Engineer: The target is a hydrolase from Corynebacterium: MQILGFGAGPYKTNTYIVEHNSRAFVVDPGMHTMGRIIELSNEHGFAIEAIVLTHGHLDHTREAGDLAKRFDIPAYIHPADEFMLHTGEGGSPQSQLLFDASSMLPIKDIRHLHDGRQLKLIDLEFDVYHCPGHSPGSTVIVAEDFALTGDVLFKGSIGRSDFENSDAQAMDDSLRKLLKVLDDKLTLLPGHGPTTTMRAERKTNGFLLQLGEVI

The starting nanobody, numbered sequentially rather than by an antibody scheme, is: QVQLQESGGGLVQAGGSLRLSCTTSGLRIRRWNMSWFRQAPGEEREFVGAIRAFGGSTDYADSVKGRFTISRDNAKNTFYLQMNSLKTEDTAVYYCAAGWGSSPDIRGAPDYWGQGTQVTVSS

Structure prediction before any mutation:
């Protein structure tokens, strides 16, 4: 199993490709990603079988429809964020303009991620945690040695919860859940910024540390 | 909806003191870099001072160091600027501002701005 990652688009959003035995899925194919995804598929000789969306914001989803059409593949998202896939609904007017949301291609085969159900892709199983706060349908997807944390947990930060469809209390509850369920050995693959480990973030992330403070 | 609202501005004689308050809603100010800026008529908005998220370090413009003190009350979600030894050149509209707490540039462009409060220092 290998993981390829790169930042793309106006917000430097991380796109990941998870490959196992020449079969792959793509995580968060945002703006300016499709050309590079096709290039990596040809270079490494893997077949792209699915798209996984950690949440519905435009910088993570902008080219999901293009990729789904090109490869005739499903996209997985939590149902609470599915509405955002319809031309960037729920995003700010500035974001919709910046990402050219009105030209987004629809996804014909949308499948749902569910809290507590395993996702089975490329002959691997992943645990799915619904972690609302940054968006209503934010998810964290956990493998044996890594977690795709989207915009829930970053190196030294967390996702913002000050947007229209955000919920700051839900974010705190989601982060407390992650503190209980994520093993320290996990490598964290966030939607923005560098990789980290759960061990490092539990020790040093000011946003997580404040959740444990009394008074 | 995020809102920042300044209060405490007014007219004061040179050498006097004022305390500005910034009441916030929709933010937990502990997680945000909180800053004050000011703008005199016909001039660009200039940095006054800031405090980093999580009770971190403070930073002040050279023109106000030693005279102005920034503080916050996280429980009341309120951010303060204590201005002492005021000078006529401190006359400006003062703006409260908030930037996300993981931003490395505390003097950079904030995400949110208040409406401003007038401070007028008379000789």
């Amino acid at each position: 199993m290998q993981i390829l990652g790169f930042g793309a688009g106006p917000y430097k959003t991380n796109t990941y490709i998870v490959e196992h035995n020449s079969r792959a899925f793509v995580v968060d194919p945002g703006m300016h990603t499709m050309g590079r995804i096709i290039e990596l598929s040809n270079e490494h000789g893997f077949a792209i079988e699915a798209i996984v969306l950690t949440h519905g914001h435009l910088d993570h989803t902008r080219e999901a429809g293009d990729l789904a059409k090109r490869f005739d593949i499903p996209a997985y998202i939590h149902p609470a964020d599915e509405f955002m896939l319809h031309t960037g609904e729920g995003g700010s007017p500035q974001s919709q303009l910046l990402f050219d949301a009105s030209s987004m291609l629809p996804i014909k085969d949308i499948r749902h991620l569910h809290d507590g159900r395993q996702l089975k892709l490329i002959d691997l199983e992943f645990d799915v945690y619904h972690c609302p706060g940054h968006s209503p349908g934010s998810t964290v997807i956990v493998a044996e040695d890594f977690a795709l944390t989207g915009d829930v947990l970053f190196k030294g930060s967390i996702g913002r919860s000050d947007f229209e469809n955000s919920d700051a209390q839900a974010m705190d509850d989601s982060l407390r859940k992650l503190l209980k369920v994520l093993d320290d050995k996990l490598t964290l693959l966030p939607g923005h910024g560098p990789t980290t480990t759960m061990r490092a973030e539990r020790k040093t992330n000011g946003f997580l540390l404040q959740l444990g403070e009394v008074i | 909806q995020v809102q920042l609202q300044e209060s405490g501005g007014g007219l004061v004689q040179a050498g006097g003191s004022l305390r500005l308050s910034c009441t916030t809603s929709g933010l937990r100010i502990r997680r945000w870099n909180m800053s004050w800026f000011r703008q005199a008529p016909g001039e660009e908005r200039e940095f006054v001072g800031a405090i980093r998220a999580f009770g971190g370090s403070t930073d002040y413009a050279d023109s106000v160091k030693g005279r102005f003190t920034i503080s916050r009350d996280n429980a009341k979600n309120t951010f303060y600027l204590q201005m002492n030894s005021l000078k006529t050149e401190d006359t400006a509209v003062y703006y409260c501002a908030a930037g996300w707490g993981s931003s490395p540039d505390i003097r950079g462009a904030p995400d949110y701005w208040g409406q401003g409060t007038q401070v007028t220092v008379s000789s």

Analyst: Every structure and every effect on binding described here comes from computation, not from measurement.

Engineer: What does L27R/W100F do to the nanobody?

Analyst: It is predicted to weaken binding greatly, so the starting design remains the baseline. The binder's L27, in CDR1, only grazes target D162, while W100, in CDR3, lies against target I158, R160 and F207. The mutant cannot be placed reliably. A smaller ring may cover that patch less well, but the new arginine could also be responsible.

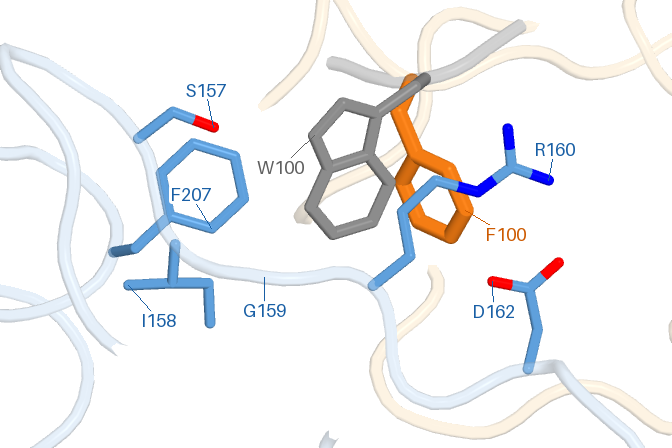
W100F is laid onto the earlier design's pose near target I158, R160 and F207, with the old side chain gray, the new one orange and target residues blue. These views use one predicted model apiece and draw its polar contacts as dashes; the text follows the consensus of the predictions, so the two can differ.

Engineer: How about L27Y/S102N/D111E?

Analyst: Predicted affinity decreases sharply. In the baseline's CDR3, S102 hydrogen-bonds to target S157 and D111 forms a salt bridge with target R160. Both replacements are longer and might misalign those pairings, though there is no dependable model of the mutant to show it.

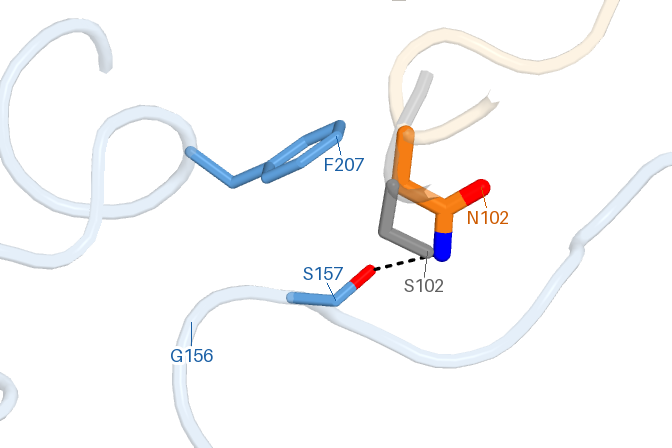
S102N is shown with target G156, S157 and F207.

Engineer: And F54Q/G101F/D111E?

Analyst: This is a much poorer predicted binder, with no clear placement. The binder's F54, in CDR2, rests against G206, F207 and Q210 on a target helix, and G101 just brushes F207. Losing the aromatic ring, crowding the glycine's position or lengthening the acid at 111 could each hurt.

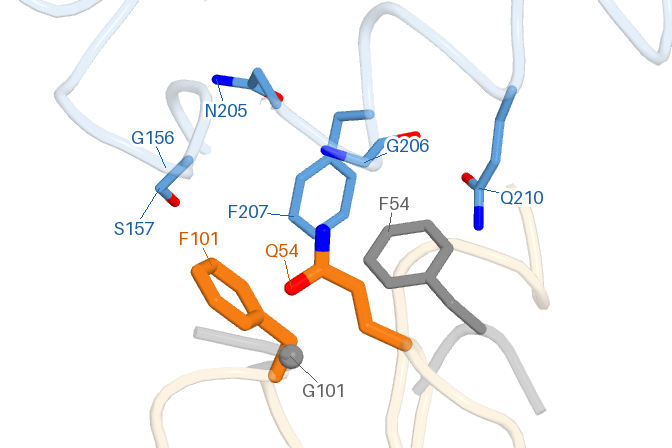
F54Q and G101F appear beside target G206, F207 and Q210.

Engineer: What happens with Y112F alone?

Analyst: It is predicted to impair binding severely. Y112, in CDR3, leans against target D162 and hydrogen-bonds to it. Phenylalanine lacks only the hydroxyl, which suggests that this bond matters, although the mutant's own contacts are too uncertain to read.

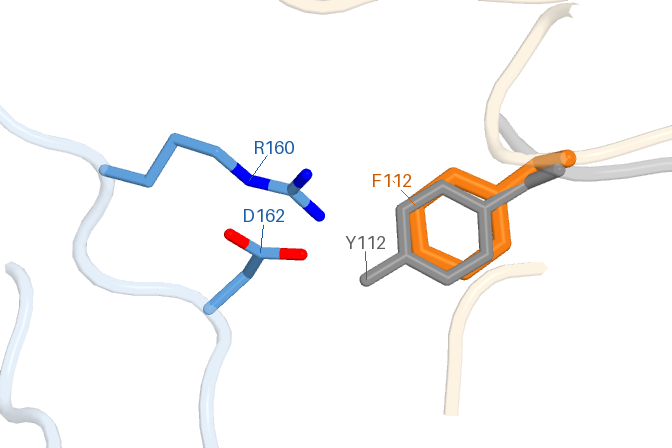
Y112F is shown near target R160 and D162.

Engineer: What about S102D?

Analyst: Predicted affinity increases, and this mutant becomes the baseline. Aspartate keeps the hydrogen bond that serine makes to target S157 and also fits against that residue. The carboxylate is a good acceptor for a hydroxyl, and the closer fit may explain the gain.

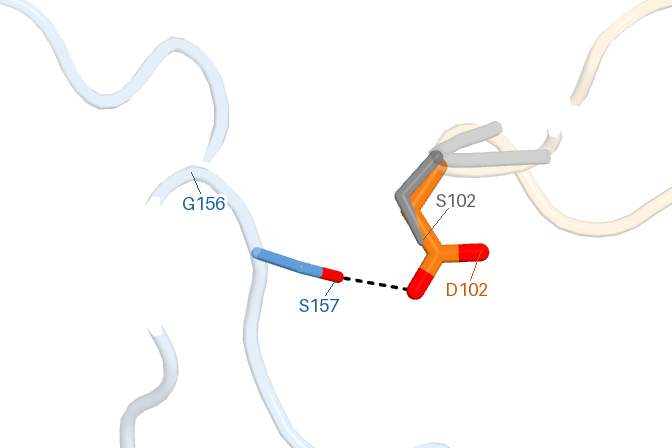
S102D appears with target G156 and S157.

Engineer: How does W32F fare on that baseline?

Analyst: It is a far poorer predicted binder and is dropped. W32, in CDR1, sits against target D162, and with phenylalanine no trustworthy complex emerges. The smaller ring may give too little support among these particular neighbours.

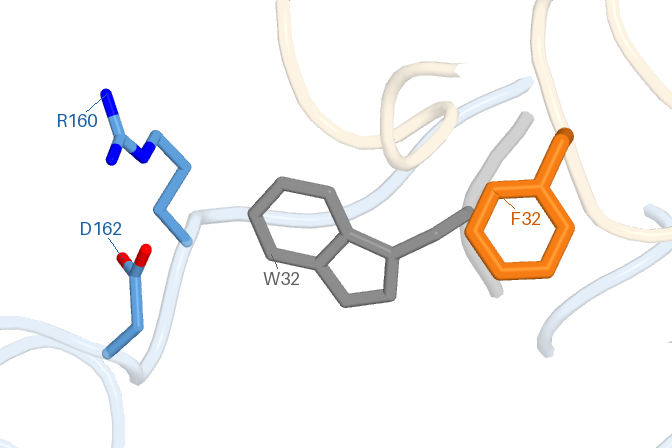
W32F is drawn beside target R160 and D162.

Engineer: And R31N/W32F/G99I?

Analyst: The combination is predicted to strengthen binding, and all three mutations carry forward. N31 retains the contact with target F207 but gives up R31's salt bridge to target D172. The binder's R30 now pairs with D172 and gains a backbone hydrogen bond to target Q210, while its R28 settles against target A168. F32 still meets D162, and position 99 has no lasting target contact before or after.

Since W32F alone does badly, its effect evidently depends on its surroundings. The loops may rearrange, but no single mutation can take the credit.

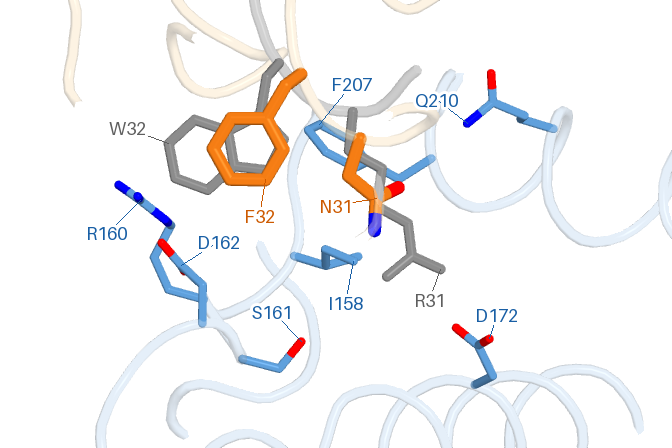
R31N and W32F are shown with target residues including D162, D172, F207 and Q210.

Engineer: What does Y112Q do?

Analyst: Predicted affinity decreases, so tyrosine stays. Glutamine still hydrogen-bonds to target D162 but loses the ring's close contact with it. Elsewhere, the binder's V2 reaches D162 and its R28 leaves target A168. Taken with Y112F, this suggests that both ring and hydroxyl contribute.

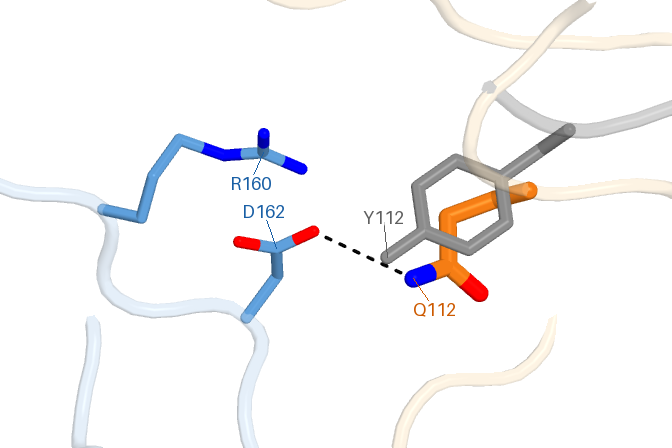
Y112Q appears next to target R160 and D162.

Engineer: And P104T?

Analyst: Predicted binding is essentially unchanged, and the baseline keeps proline. Neither residue makes a steady target contact from this CDR3 position, which fits the neutral result.

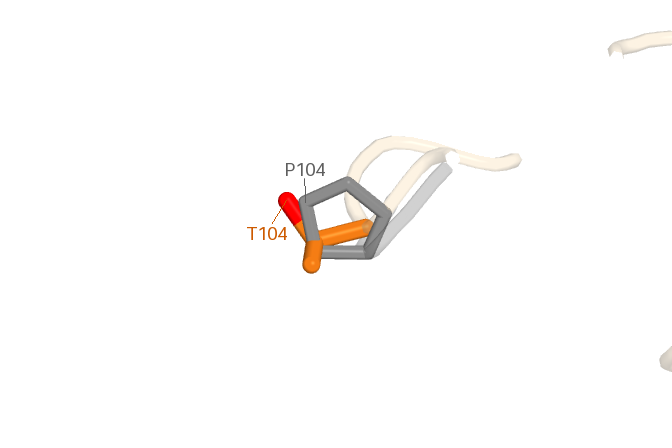
P104T is shown with no target residue close enough to draw.

Engineer: How about R30S/F54S?

Analyst: This pair is predicted to weaken binding greatly. S30 preserves the backbone hydrogen bond to target Q210 but loses arginine's packing there and its salt bridge to target D172. S54 only skims target G206, where phenylalanine covers G206, F207 and Q210. The serines seem too short to do these jobs, and a new contact between the binder's W100 and target G159 does not make up for them.

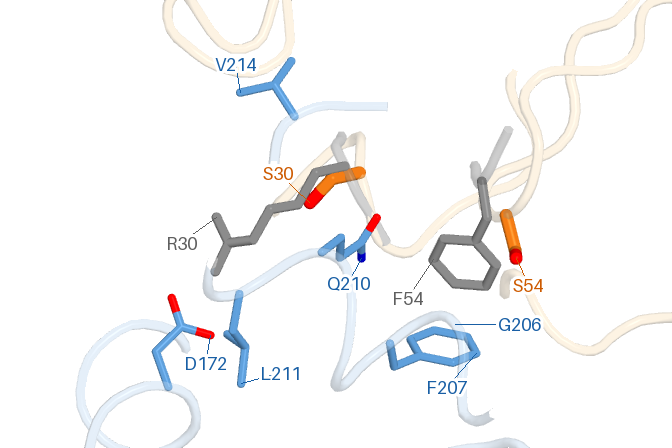
R30S and F54S are drawn with target D172, G206, F207 and Q210.

Engineer: What comes of R28T/I29L?

Analyst: It is a better predicted binder and becomes the baseline. In CDR1, R28 touches target A168, hydrogen-bonds to Q169 and forms a salt bridge with D172, whereas T28 hardly reaches A168. Position 29 has no stable target contact with either side chain. The contacts do not explain this gain.

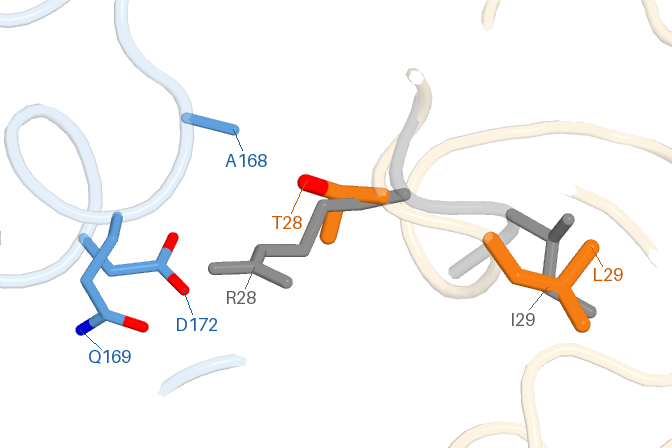
R28T and I29L appear near target A168, Q169 and D172.

Engineer: And R30S/F54I/D102N?

Analyst: Predicted affinity decreases steeply. S30 again keeps only the backbone bond to target Q210, losing the D172 salt bridge and the side-chain contacts with Q210 and V214. I54 holds on to target G206 and F207 but not Q210. N102 merely brushes target S157 and F207, where aspartate fits against both and hydrogen-bonds to S157.

The binder's W100 also loses a hydrogen bond to S157, though it gains contact with target G159, as V2 does with D162. With losses this widespread, the blame cannot be divided.

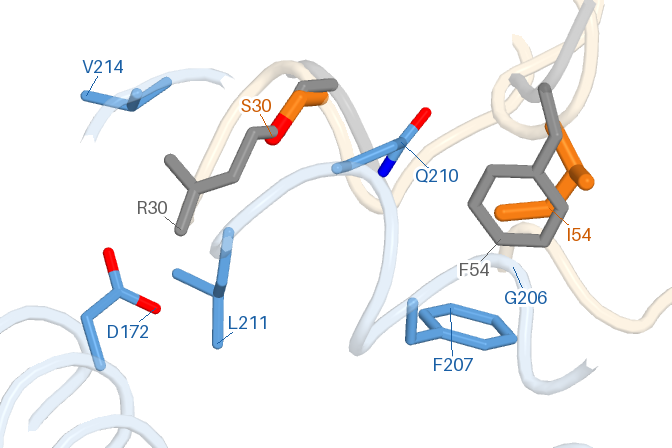
F54I and R30S are shown with target D172, G206, F207, Q210 and V214.

Engineer: What about G101D/D111E/Y112E?

Analyst: It is predicted to impair binding heavily, and the mutant has no reliable orientation on the target. It alters the binder's salt bridge to target R160, removes the tyrosine that holds target D162, and puts a charge near target F207. Glutamate at 112 might also repel D162.

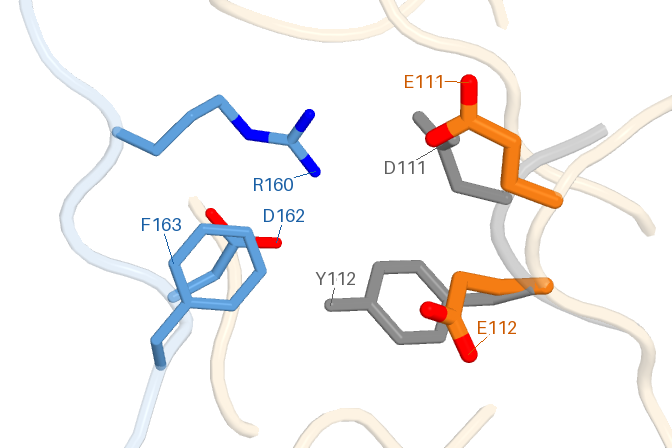
Y112E and D111E are laid onto the earlier design's pose beside target R160, D162 and F163.

Engineer: How does G26V fare?

Analyst: It is a much poorer predicted binder. G26, in CDR1, makes only glancing contact with target D162, and valine makes none that persists. The binder's W100 also loses its hydrogen bond to target S157. Glycine allows backbone shapes that valine resists, so the damage may be indirect, through loop conformation.

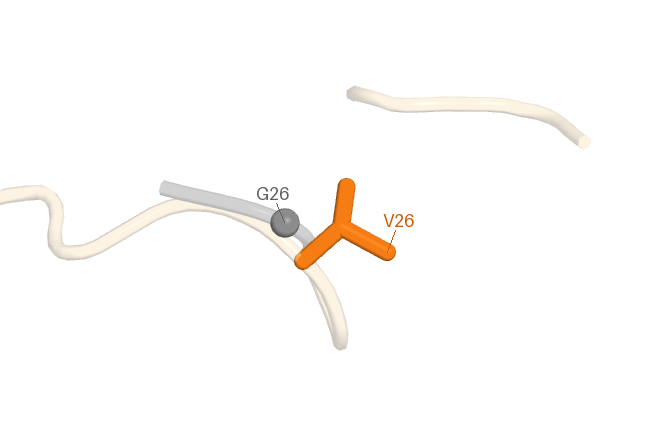
G26V is shown with no target residue near enough to include.

Engineer: And R30K?

Analyst: It is predicted to weaken binding, so arginine stays. Lysine maintains the salt bridge to target D172 and both the backbone bond and side-chain contact with Q210, but no longer touches V214. The binder's N31 gains a hydrogen bond to Q210. Charge alone seems insufficient, perhaps because arginine's broad, flat tip covers more of this surface.

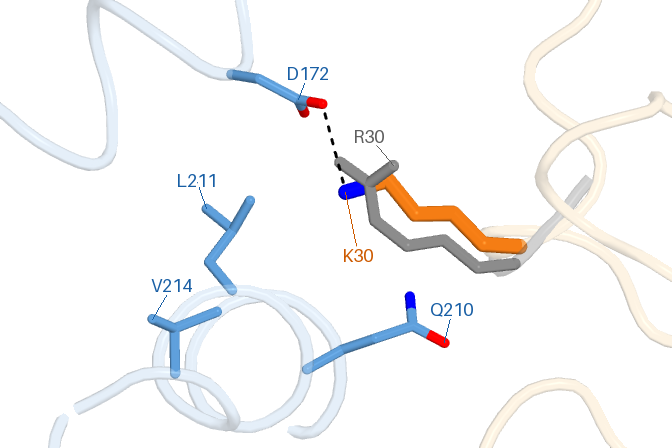
R30K appears with target D172, Q210, L211 and V214.

Engineer: What does R30S/F32Y do?

Analyst: Predicted affinity decreases greatly. Serine once more leaves only the backbone bond to target Q210, while Y32 trades phenylalanine's packing against target D162 for a hydrogen bond. Every mutant containing R30S does badly, which casts suspicion on it, but it never appears alone.

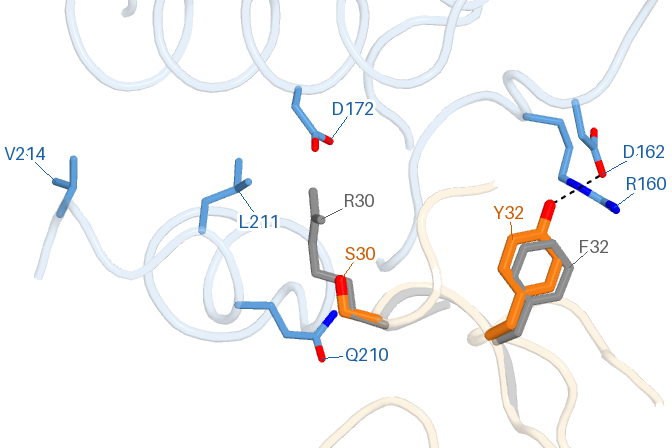
R30S and F32Y are drawn near target D162, D172, Q210 and V214.

Engineer: How about R30K/G101I?

Analyst: This is a far poorer predicted binder, and its position on the target is unresolved. R30K alone costs less, so G101I probably adds to the harm. A branched side chain could crowd target F207 or distort CDR3 between W100 and D102.

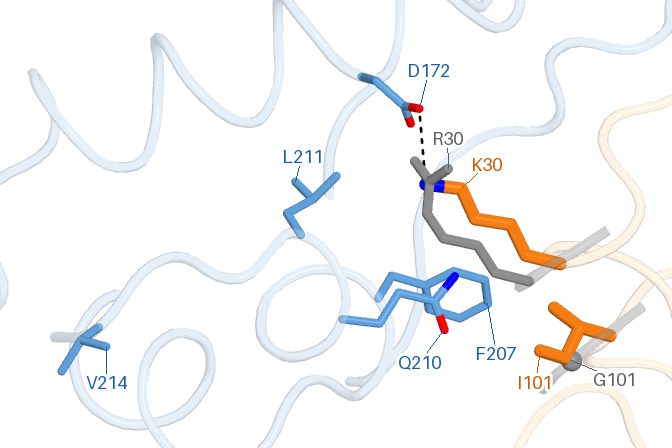
R30K and G101I are shown with target D172, F207, Q210 and V214.

Engineer: And T28N/D111Y?

Analyst: It is predicted to impair binding severely, leaving no credible complex to inspect. The binder's T28 scarcely meets target A168, while D111 pairs with target R160. Tyrosine cannot form that salt bridge, making it the likelier cause, though T28N is not ruled out.

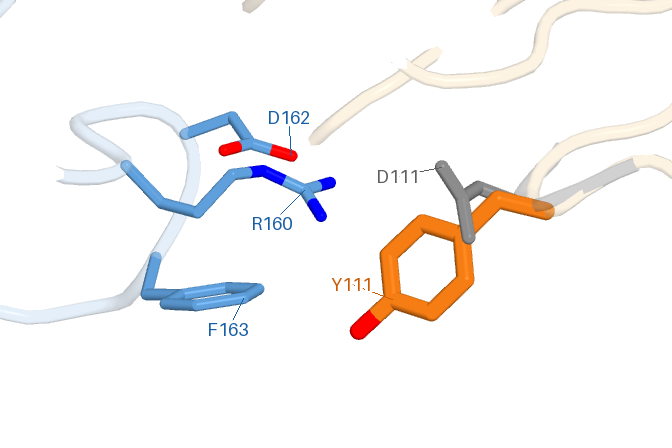
D111Y appears beside target R160, D162 and F163.

Engineer: Which design comes out best overall?

Analyst: The one carrying R28T/I29L/R31N/W32F/G99I/S102D, a far better predicted binder than the start, with a confidently modelled interface: QVQLQESGGGLVQAGGSLRLSCTTSGLTLRNFNMSWFRQAPGEEREFVGAIRAFGGSTDYADSVKGRFTISRDNAKNTFYLQMNSLKTEDTAVYYCAAIWGDSPDIRGAPDYWGQGTQVTVSS

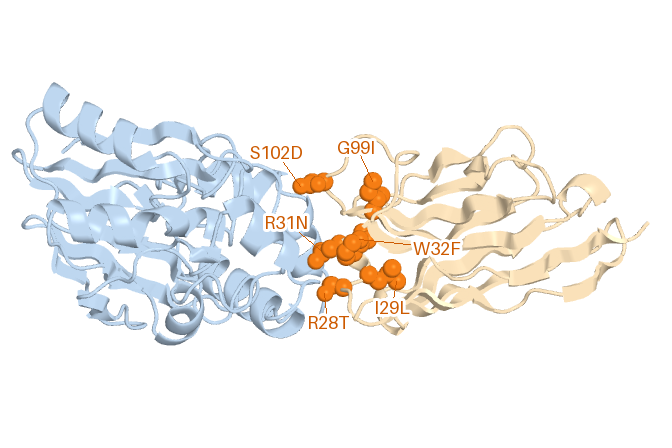
The whole final complex shows the target in pale blue and the binder in pale orange, with side chains that differ from the start as orange spheres.

Engineer: So what does this target want from a binder?

Analyst: The predictions favor aromatic side chains around target F207, with the binder's F54 against the helix and W100 extending to target I158 and R160. The binder's N31 also touches F207. They favor arginine at binder position 30, pairing with target D172 while reaching Q210 and V214, and aspartate at 102 for target S157 and at 111 for target R160. Around target D162, they favor tyrosine at 112 for both ring and hydroxyl, and phenylalanine at 32, though only in the company of R31N/G99I.

They disfavor replacing the binder's R30 or Y112, even conservatively, and putting valine in place of G26. Shrinking F54 or W100, altering D111 and adding a side chain at G101 also look best avoided, although that evidence comes only from combined mutations.